The starting design is an antibody Fv directed at a bacterial DUF4177 domain-containing protein.

Target: MENSMNLFEYEITQHSADSFREMVYFCSPEGTCRLESIPRPQIQVMEKLLNERGRKGWELLQVSFGKDGILVFWKRMIIEENE

Starting design: VH: EVKLEESGGGLVQPGGSMKLSCAASGFTFSSVPMDWVRQSPEKGLEWVAEIRDKKNGYAIHYAESVKGRFTVSRDDSKSSVYLQMNSLRAEDTGIYYCSGNGLEYWGQGTLVTVSA VL: QVVLTQSPGIMSASPGEKVTITCSASSSVFFMYWFQQKPGTSPKLWIYSTSKLASGVPARFRGSGSGTSYSLTISRMEAEDAATYYCQQASSYSYTFGGGTKLEIK

Predicted complex (target, then binder):
Amino acid sequence: MENSMNLFEYEITQHSADSFREMVYFCSPEGTCRLESIPRPQIQVMEKLLNERGRKGWELLQVSFGKDGILVFWKRMIIEENE
Amino acid sequence: EVKLEESGGGLVQPGGSMKLSCAASGFTFSSVPMDWVRQSPEKGLEWVAEIRDKKNGYAIHYAESVKGRFTVSRDDSKSSVYLQMNSLRAEDTGIYYCSGNGLEYWGQGTLVTVSA
Amino acid sequence: QVVLTQSPGIMSASPGEKVTITCSASSSVFFMYWFQQKPGTSPKLWIYSTSKLASGVPARFRGSGSGTSYSLTISRMEAEDAATYYCQQASSYSYTFGGGTKLEIK
């Protein structure tokens, strides 16, 4: 059976700034250690997110950047034949 | 309604071969990725293989445990996906599920038993 | 490869009890997915994208979490909720599943 029109569904996901940082210990030879927050490679983090969503059928529409993280807007085709 | 129906399971000796089939209906088959997932009491649920849709170039991925021994394929004209299993081992024993659209759709499963 | 650890492995709950099942990931993931399976049936997608209920899932179910810590909560246990629940991640090409939590009714 064929679908007579393409229908879509939409989703917005939110990802905090912490998704782009990691915690690392820096220790001196004297044994003093500090825990530091450092940036992750942003391109690799974004590619991982996009590819995970793409494997589930979601297409990227837009990313909205803010100081506390990002909003990501997605769409996906509805593929079921009961309408 | 979405339907997936697996077939081809049974008893096979270690080192043997078996081909599983999955027939699909109720959705636009050529537009969705298809997966094989297996289940055993010892290992629980274990993803086996993915074959993606036409728009994504029919890209194929395998779990490391089956790479080189299993081959996934699909035929969009028959709305079917297949799993060729070679060099079977006892640890491949389980219920094999056909799954679609990123593990949203599941068939009933077909039992594969690898035993001497 | 992301390893998912579910806790507890087995639990019982009385009708009306709040139930919480946890899933811990060996490294950070963006989303968690949950499947329900009853004996003799295939898994069913239950919760997707961490917190969204699949079609037909009762509103008493809730998914939550981020990073490495995720949970499935039933606000008020019902007999039909007795099943095994699996968490699943998709942040690597190899989908991985938790070991399952068998939820029984008292």

All structures and outcomes here come from computation, not from measurement. Binder residues carry H: (heavy) or L: (light), target residues have no prefix, and numbering is sequential along each chain.

The light chain sits against a helical stretch from Val45 to Lys56, while heavy-chain CDRs H1 and H3 meet the target's tail around Ile79. Salt bridges join H:Glu50 to Arg55 and H:Glu104 to Arg76. Each variant is compared with its parent, the best design so far.

## Variant 1: L:S91T/L:S92K

In CDR-L3, L:Ser91 hydrogen-bonds to Glu52, and the L:Ser92 backbone to Arg55. Incorporating L:S91T/L:S92K is predicted to reduce affinity sharply. No reliable pose emerges, though a branched threonine might crowd Glu52, or lysine might repel Arg55.

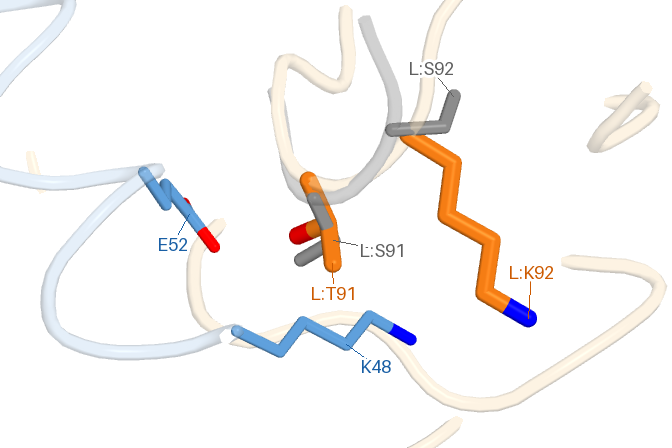
L:S91T/L:S92K on the parent's pose near Lys48 and Glu52, with old side chains gray, new ones orange and target residues blue. In every panel, a dashed line is a polar contact in that particular model; the text counts only contacts that most of the models share.

## Variant 2: L:S28R/L:Y93G

L:Ser28 in CDR-L1 grazes Arg40 and Lys48, and the backbone of L:Tyr93 in CDR-L3 hydrogen-bonds to Arg55. Against the target, this variant is predicted to perform far worse than the parent. Its placement is uncertain. Arginine may be unwelcome among positive neighbors, and glycine may loosen the loop.

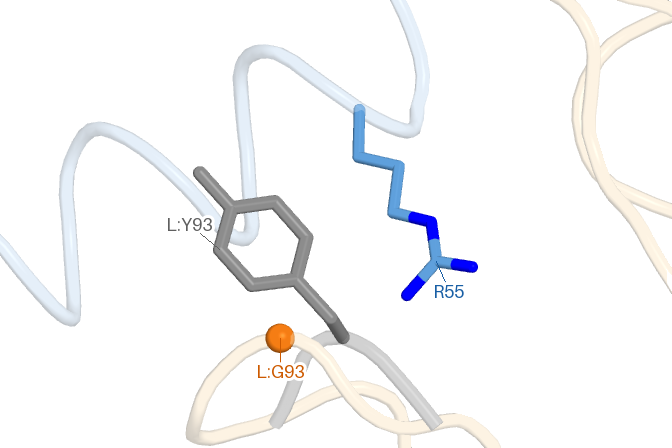
L:Y93G overlaid on the parent's pose beside Arg55.

## Variant 3: L:S49Y

L:Ser49 in CDR-L2 hydrogen-bonds to Arg53. Given L:S49Y, we would expect greatly diminished binding. The new contacts cannot be assigned, but a tyrosine ring probably does not fit where serine places its small hydroxyl.

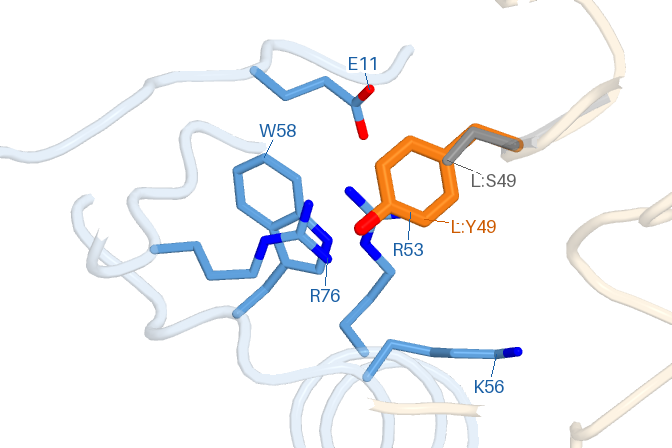
L:S49Y on the parent's pose among Glu11, Arg53, Lys56, Trp58 and Arg76.

## Variant 4: L:F30R/L:S94D

L:Phe30 in CDR-L1 rests against Val45, Lys48 and Leu49, while L:Ser94 in CDR-L3 brushes Arg55. The modelled complex bearing L:F30R/L:S94D is likely much looser than the parent's. No dependable structure results. A charge would suit the phenylalanine's largely nonpolar patch poorly, although the aspartate may also contribute.

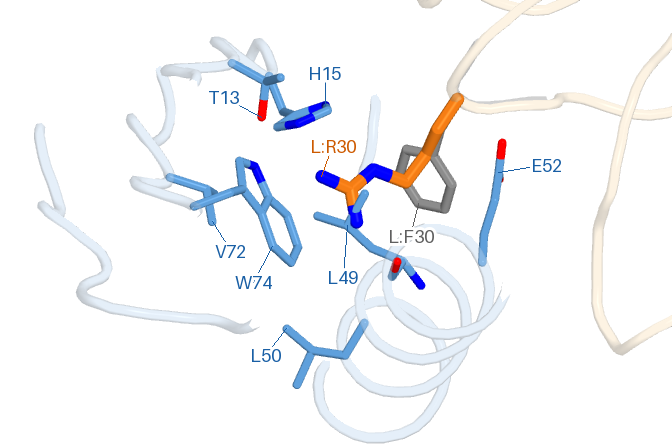
L:F30R on the parent's pose, with neighbors including Thr13, His15, Leu49 and Glu52.

## Variant 5: H:Y105G/L:S92R

H:Tyr105 in CDR-H3 lies against Ile79 and Glu80, hydrogen-bonding to the latter, and the L:Ser92 backbone bonds to Arg55. Incorporating this pair is predicted to cut affinity severely. With the pose unresolved, both lost packing and repulsion from Arg55 remain plausible causes.

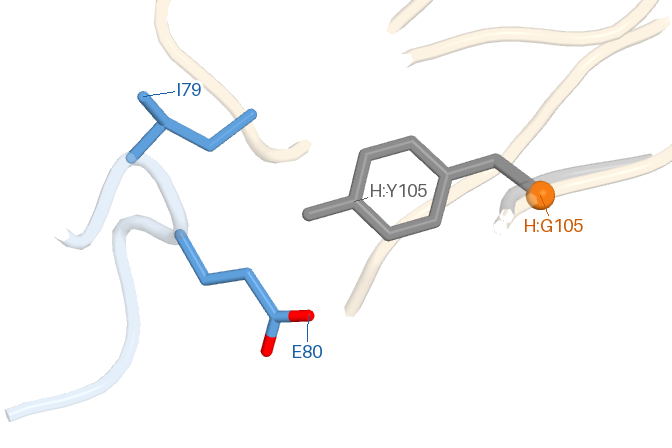
H:Y105G overlaid on the parent's pose beside Ile79 and Glu80.

## Variant 6: L:K52R

L:Lys52 in CDR-L2 leans on Glu11. The L:K52R variant performs better than the parent in the prediction and is carried forward.

Arginine keeps the packing, adds a salt bridge to Glu11 and hydrogen-bonds to the Ile12 backbone. Its broad guanidinium group can serve several acceptors at once, which probably outweighs the nearby positive charge of Arg53. The backbones of L:Phe30 and L:Phe31 also gain bonds to Glu52.

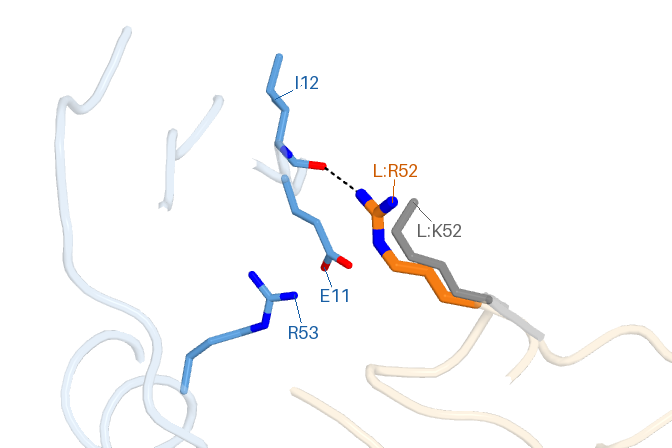
L:K52R with Glu11, Ile12 and Arg53.

## Variant 7: H:S31K

H:Ser31 in CDR-H1 has no consistent partner on the target. Given H:S31K, expected binding is essentially unaltered, so the parent stays. Lysine reaches Met77, but that contact alone seems to add little.

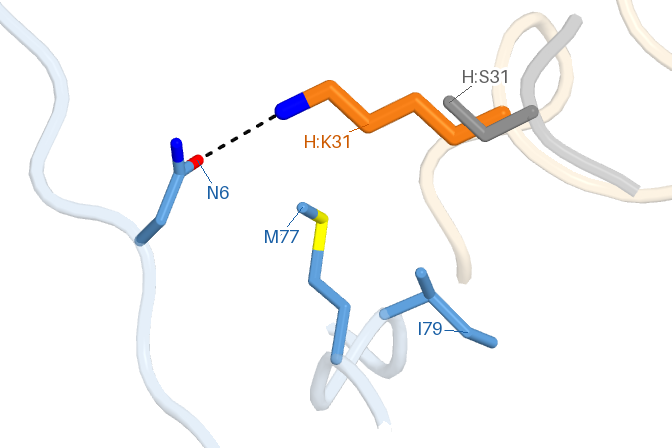
H:S31K with Asn6, Met77 and Ile79.

## Variant 8: H:F27W/L:F31D

H:Phe27 in CDR-H1 touches Ile79. L:Phe31 in CDR-L1 nestles among Thr13, His15, Leu49, Glu52 and Arg53. The complex bearing both mutations is predicted to be looser than the parent's.

Tryptophan still meets Ile79, whereas aspartate exchanges the ring's broad packing for a salt bridge to Arg53. That exchange is the likelier cost, though neither mutation is tested alone.

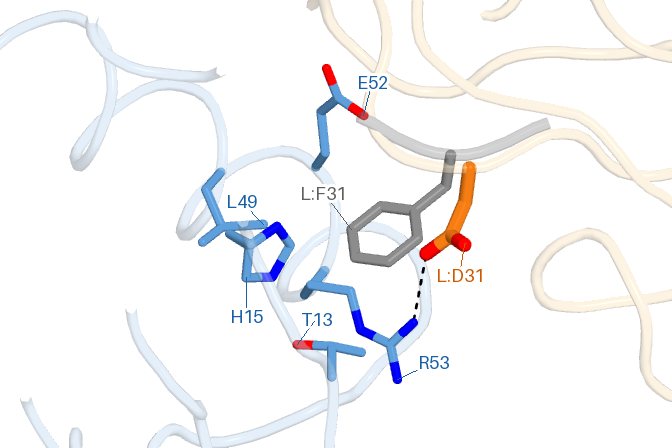
L:F31D with Thr13, His15, Leu49, Glu52 and Arg53.

## Variant 9: H:N101D/L:S92I

H:Asn101 in CDR-H3 contacts Ile79, and L:Ser92 makes its backbone bond to Arg55. Incorporating H:N101D/L:S92I is predicted to lower affinity greatly, and leaves no trustworthy pose.

Aspartate may sit poorly against nonpolar Ile79. Lysine, arginine and isoleucine in place of L:Ser92 all accompany large losses, so size could matter more than charge there, but each comes with a second mutation.

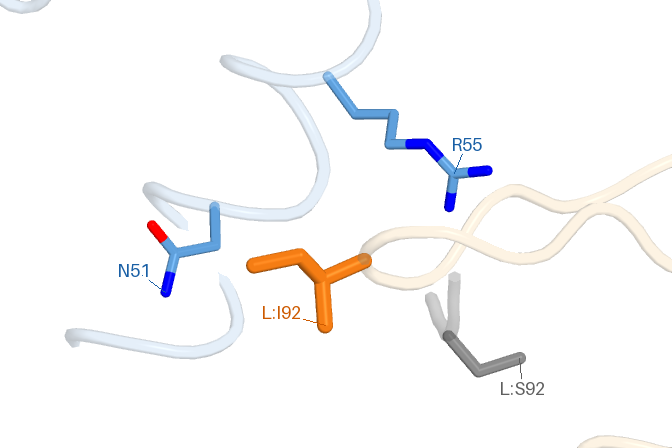
L:S92I on the parent's pose near Asn51 and Arg55.

## Variant 10: H:G26R/H:G102F

Both glycines make backbone hydrogen bonds, H:Gly26 in CDR-H1 to Glu81 and H:Gly102 in CDR-H3 to Lys56. Against the target, this variant is computed to outperform the parent, and both mutations are kept.

H:Phe102 retains its backbone bond and covers Arg55, Lys56 and Gly57, probably exploiting the nonpolar stems of the charged side chains. H:Arg26 bonds backbone to backbone with Asn82 and lies against Asn82 and Glu83, as neighboring contacts shift along the tail. Either mutation could supply the gain.

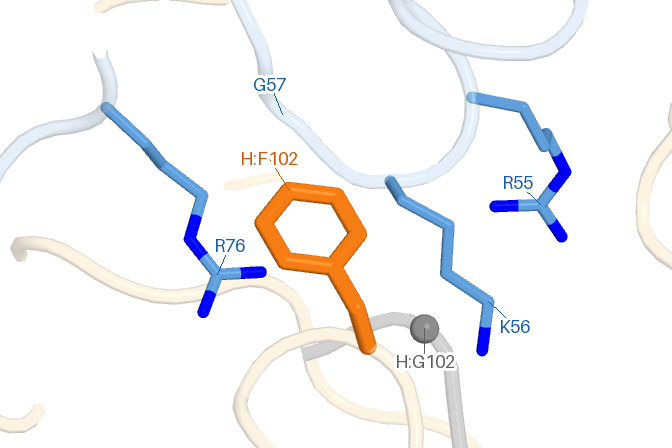
H:G102F with Arg55, Lys56, Gly57 and Arg76.

## Variant 11: H:S31K/H:Y105I

In this parent, H:Ser31 skims Met77 and Ile79, and H:Tyr105 hydrogen-bonds to Glu81. Given H:S31K/H:Y105I, the model expects improved binding, making this the new parent.

H:Lys31 touches Met77, hydrogen-bonds to Asn6 and forms a salt bridge with Glu80, while H:Ile105 makes a nonpolar contact with Ile79. H:S31K alone is neutral in the earlier parent, so the gain may come from isoleucine, from a shifted tail that brings Glu80 within the lysine's reach, or from both.

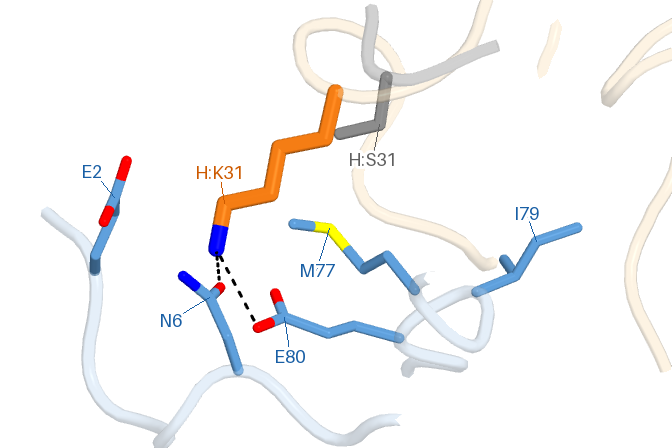
H:S31K with Glu2, Asn6, Met77, Ile79 and Glu80.

## Variant 12: H:L103Y/L:Y93E

H:Leu103 in CDR-H3 hardly reaches Lys56, while L:Tyr93 holds Arg55 through packing and a backbone bond. This variant is predicted to perform worse than the parent.

H:Tyr103 remains peripheral, and L:Glu93 only grazes Arg55 despite its opposite charge. The lost ring may matter more than the added attraction. Elsewhere, the salt bridge from H:Lys31 to Glu80 disappears.

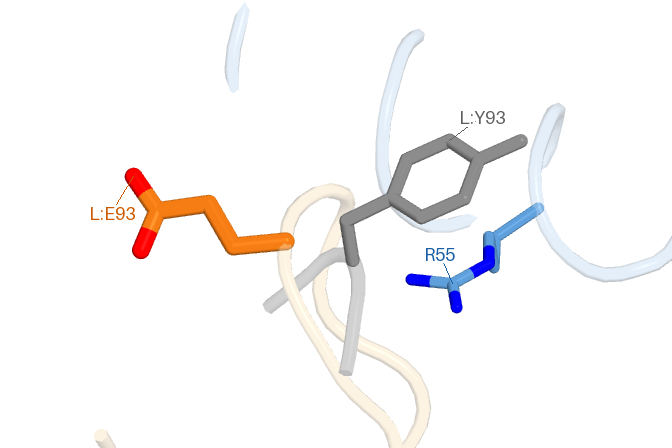
L:Y93E beside Arg55.

## Variant 13: H:T28R/L:R52Q

H:Thr28 in CDR-H1 hydrogen-bonds to Glu80, and L:Arg52 engages Glu11 and Ile12. The modelled complex bearing H:T28R/L:R52Q is likely looser than the parent's.

H:Arg28 bonds instead to Asn6 and the Ile79 backbone, while H:Lys31 loses Asn6 and H:Arg26 loses its bond to Asn82. Neutral L:Gln52 scarcely meets Glu11. Losing that salt bridge probably hurts, in line with variant 6, but the rearranged tail may too.

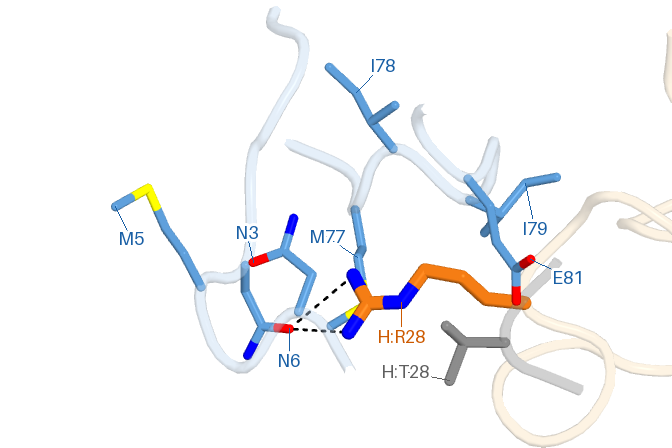
H:T28R with neighbors including Asn6, Met77, Ile79 and Glu81.

## Variant 14: H:F102L/H:I105V

H:Phe102 spans Arg55 to Gly57, and H:Ile105 touches Ile79. Incorporating H:F102L/H:I105V is expected to reduce affinity.

Leucine holds only Lys56, valine has no stable contact, and CDR-H1 loses bonds to Glu80. Both replacements are hydrophobic but smaller, suggesting that reach matters.

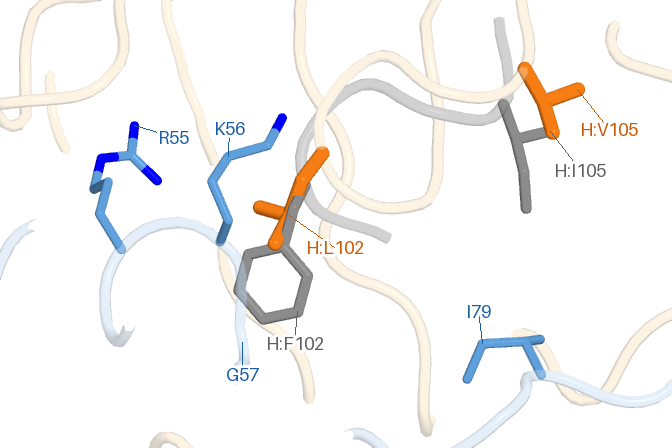
H:F102L/H:I105V with Arg55, Lys56, Gly57 and Ile79.

## Variant 15: H:F102Q

Here only H:Phe102, lying across Arg55, Lys56 and Gly57, changes. Given H:F102Q, the model expects diminished binding.

Like leucine, glutamine keeps the packing and backbone bond at Lys56 but gives up Arg55 and Gly57, and the same bonds to Glu80 vanish. This single change supports a role for the broad aromatic ring.

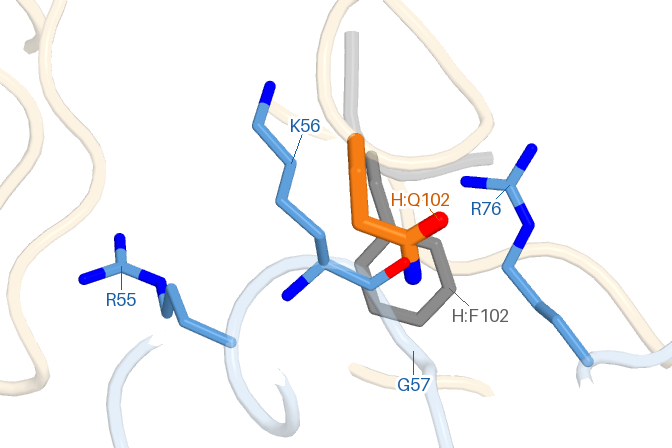
H:F102Q with Arg55, Lys56, Gly57 and Arg76.

## The final design and what the target wants

The best design is variant 11, carrying H:G26R/H:S31K/H:G102F/H:Y105I/L:K52R. It is predicted to bind far better than the start, with a confidently modelled interface.

Final design: VH: EVKLEESGGGLVQPGGSMKLSCAASRFTFSKVPMDWVRQSPEKGLEWVAEIRDKKNGYAIHYAESVKGRFTVSRDDSKSSVYLQMNSLRAEDTGIYYCSGNFLEIWGQGTLVTVSA VL: QVVLTQSPGIMSASPGEKVTITCSASSSVFFMYWFQQKPGTSPKLWIYSTSRLASGVPARFRGSGSGTSYSLTISRMEAEDAATYYCQQASSYSYTFGGGTKLEIK

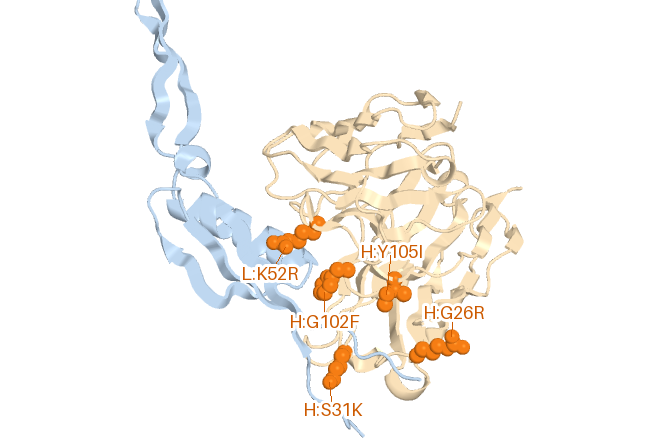
The final complex, with the target pale blue, the binder pale orange and side chains that differ from the start as orange spheres.

Along the helix, the predictions favor aromatic packing: L:Phe30 and L:Phe31 around Leu49 and Glu52, and H:Phe102, L:Tyr93 and L:Tyr95 around Arg55 and Lys56. They favor arginine at L:52 to pair with Glu11, and a small serine at L:49. The salt bridges from H:Glu50 and H:Glu104 persist, though no variant tests them.

At the tail, the favored combination is isoleucine at H:105 against Ile79, threonine at H:28 and lysine at H:31 for Glu80, and arginine at H:26 beside Asn82. These preferences rest on paired mutations.

The predictions argue most directly against tyrosine's bulk at L:49 and against giving up the ring at H:102. With less certainty, they discourage enlarging L:Ser92 or trading the light chain's contacting aromatics for glycine or charged residues, even where the charge looks complementary.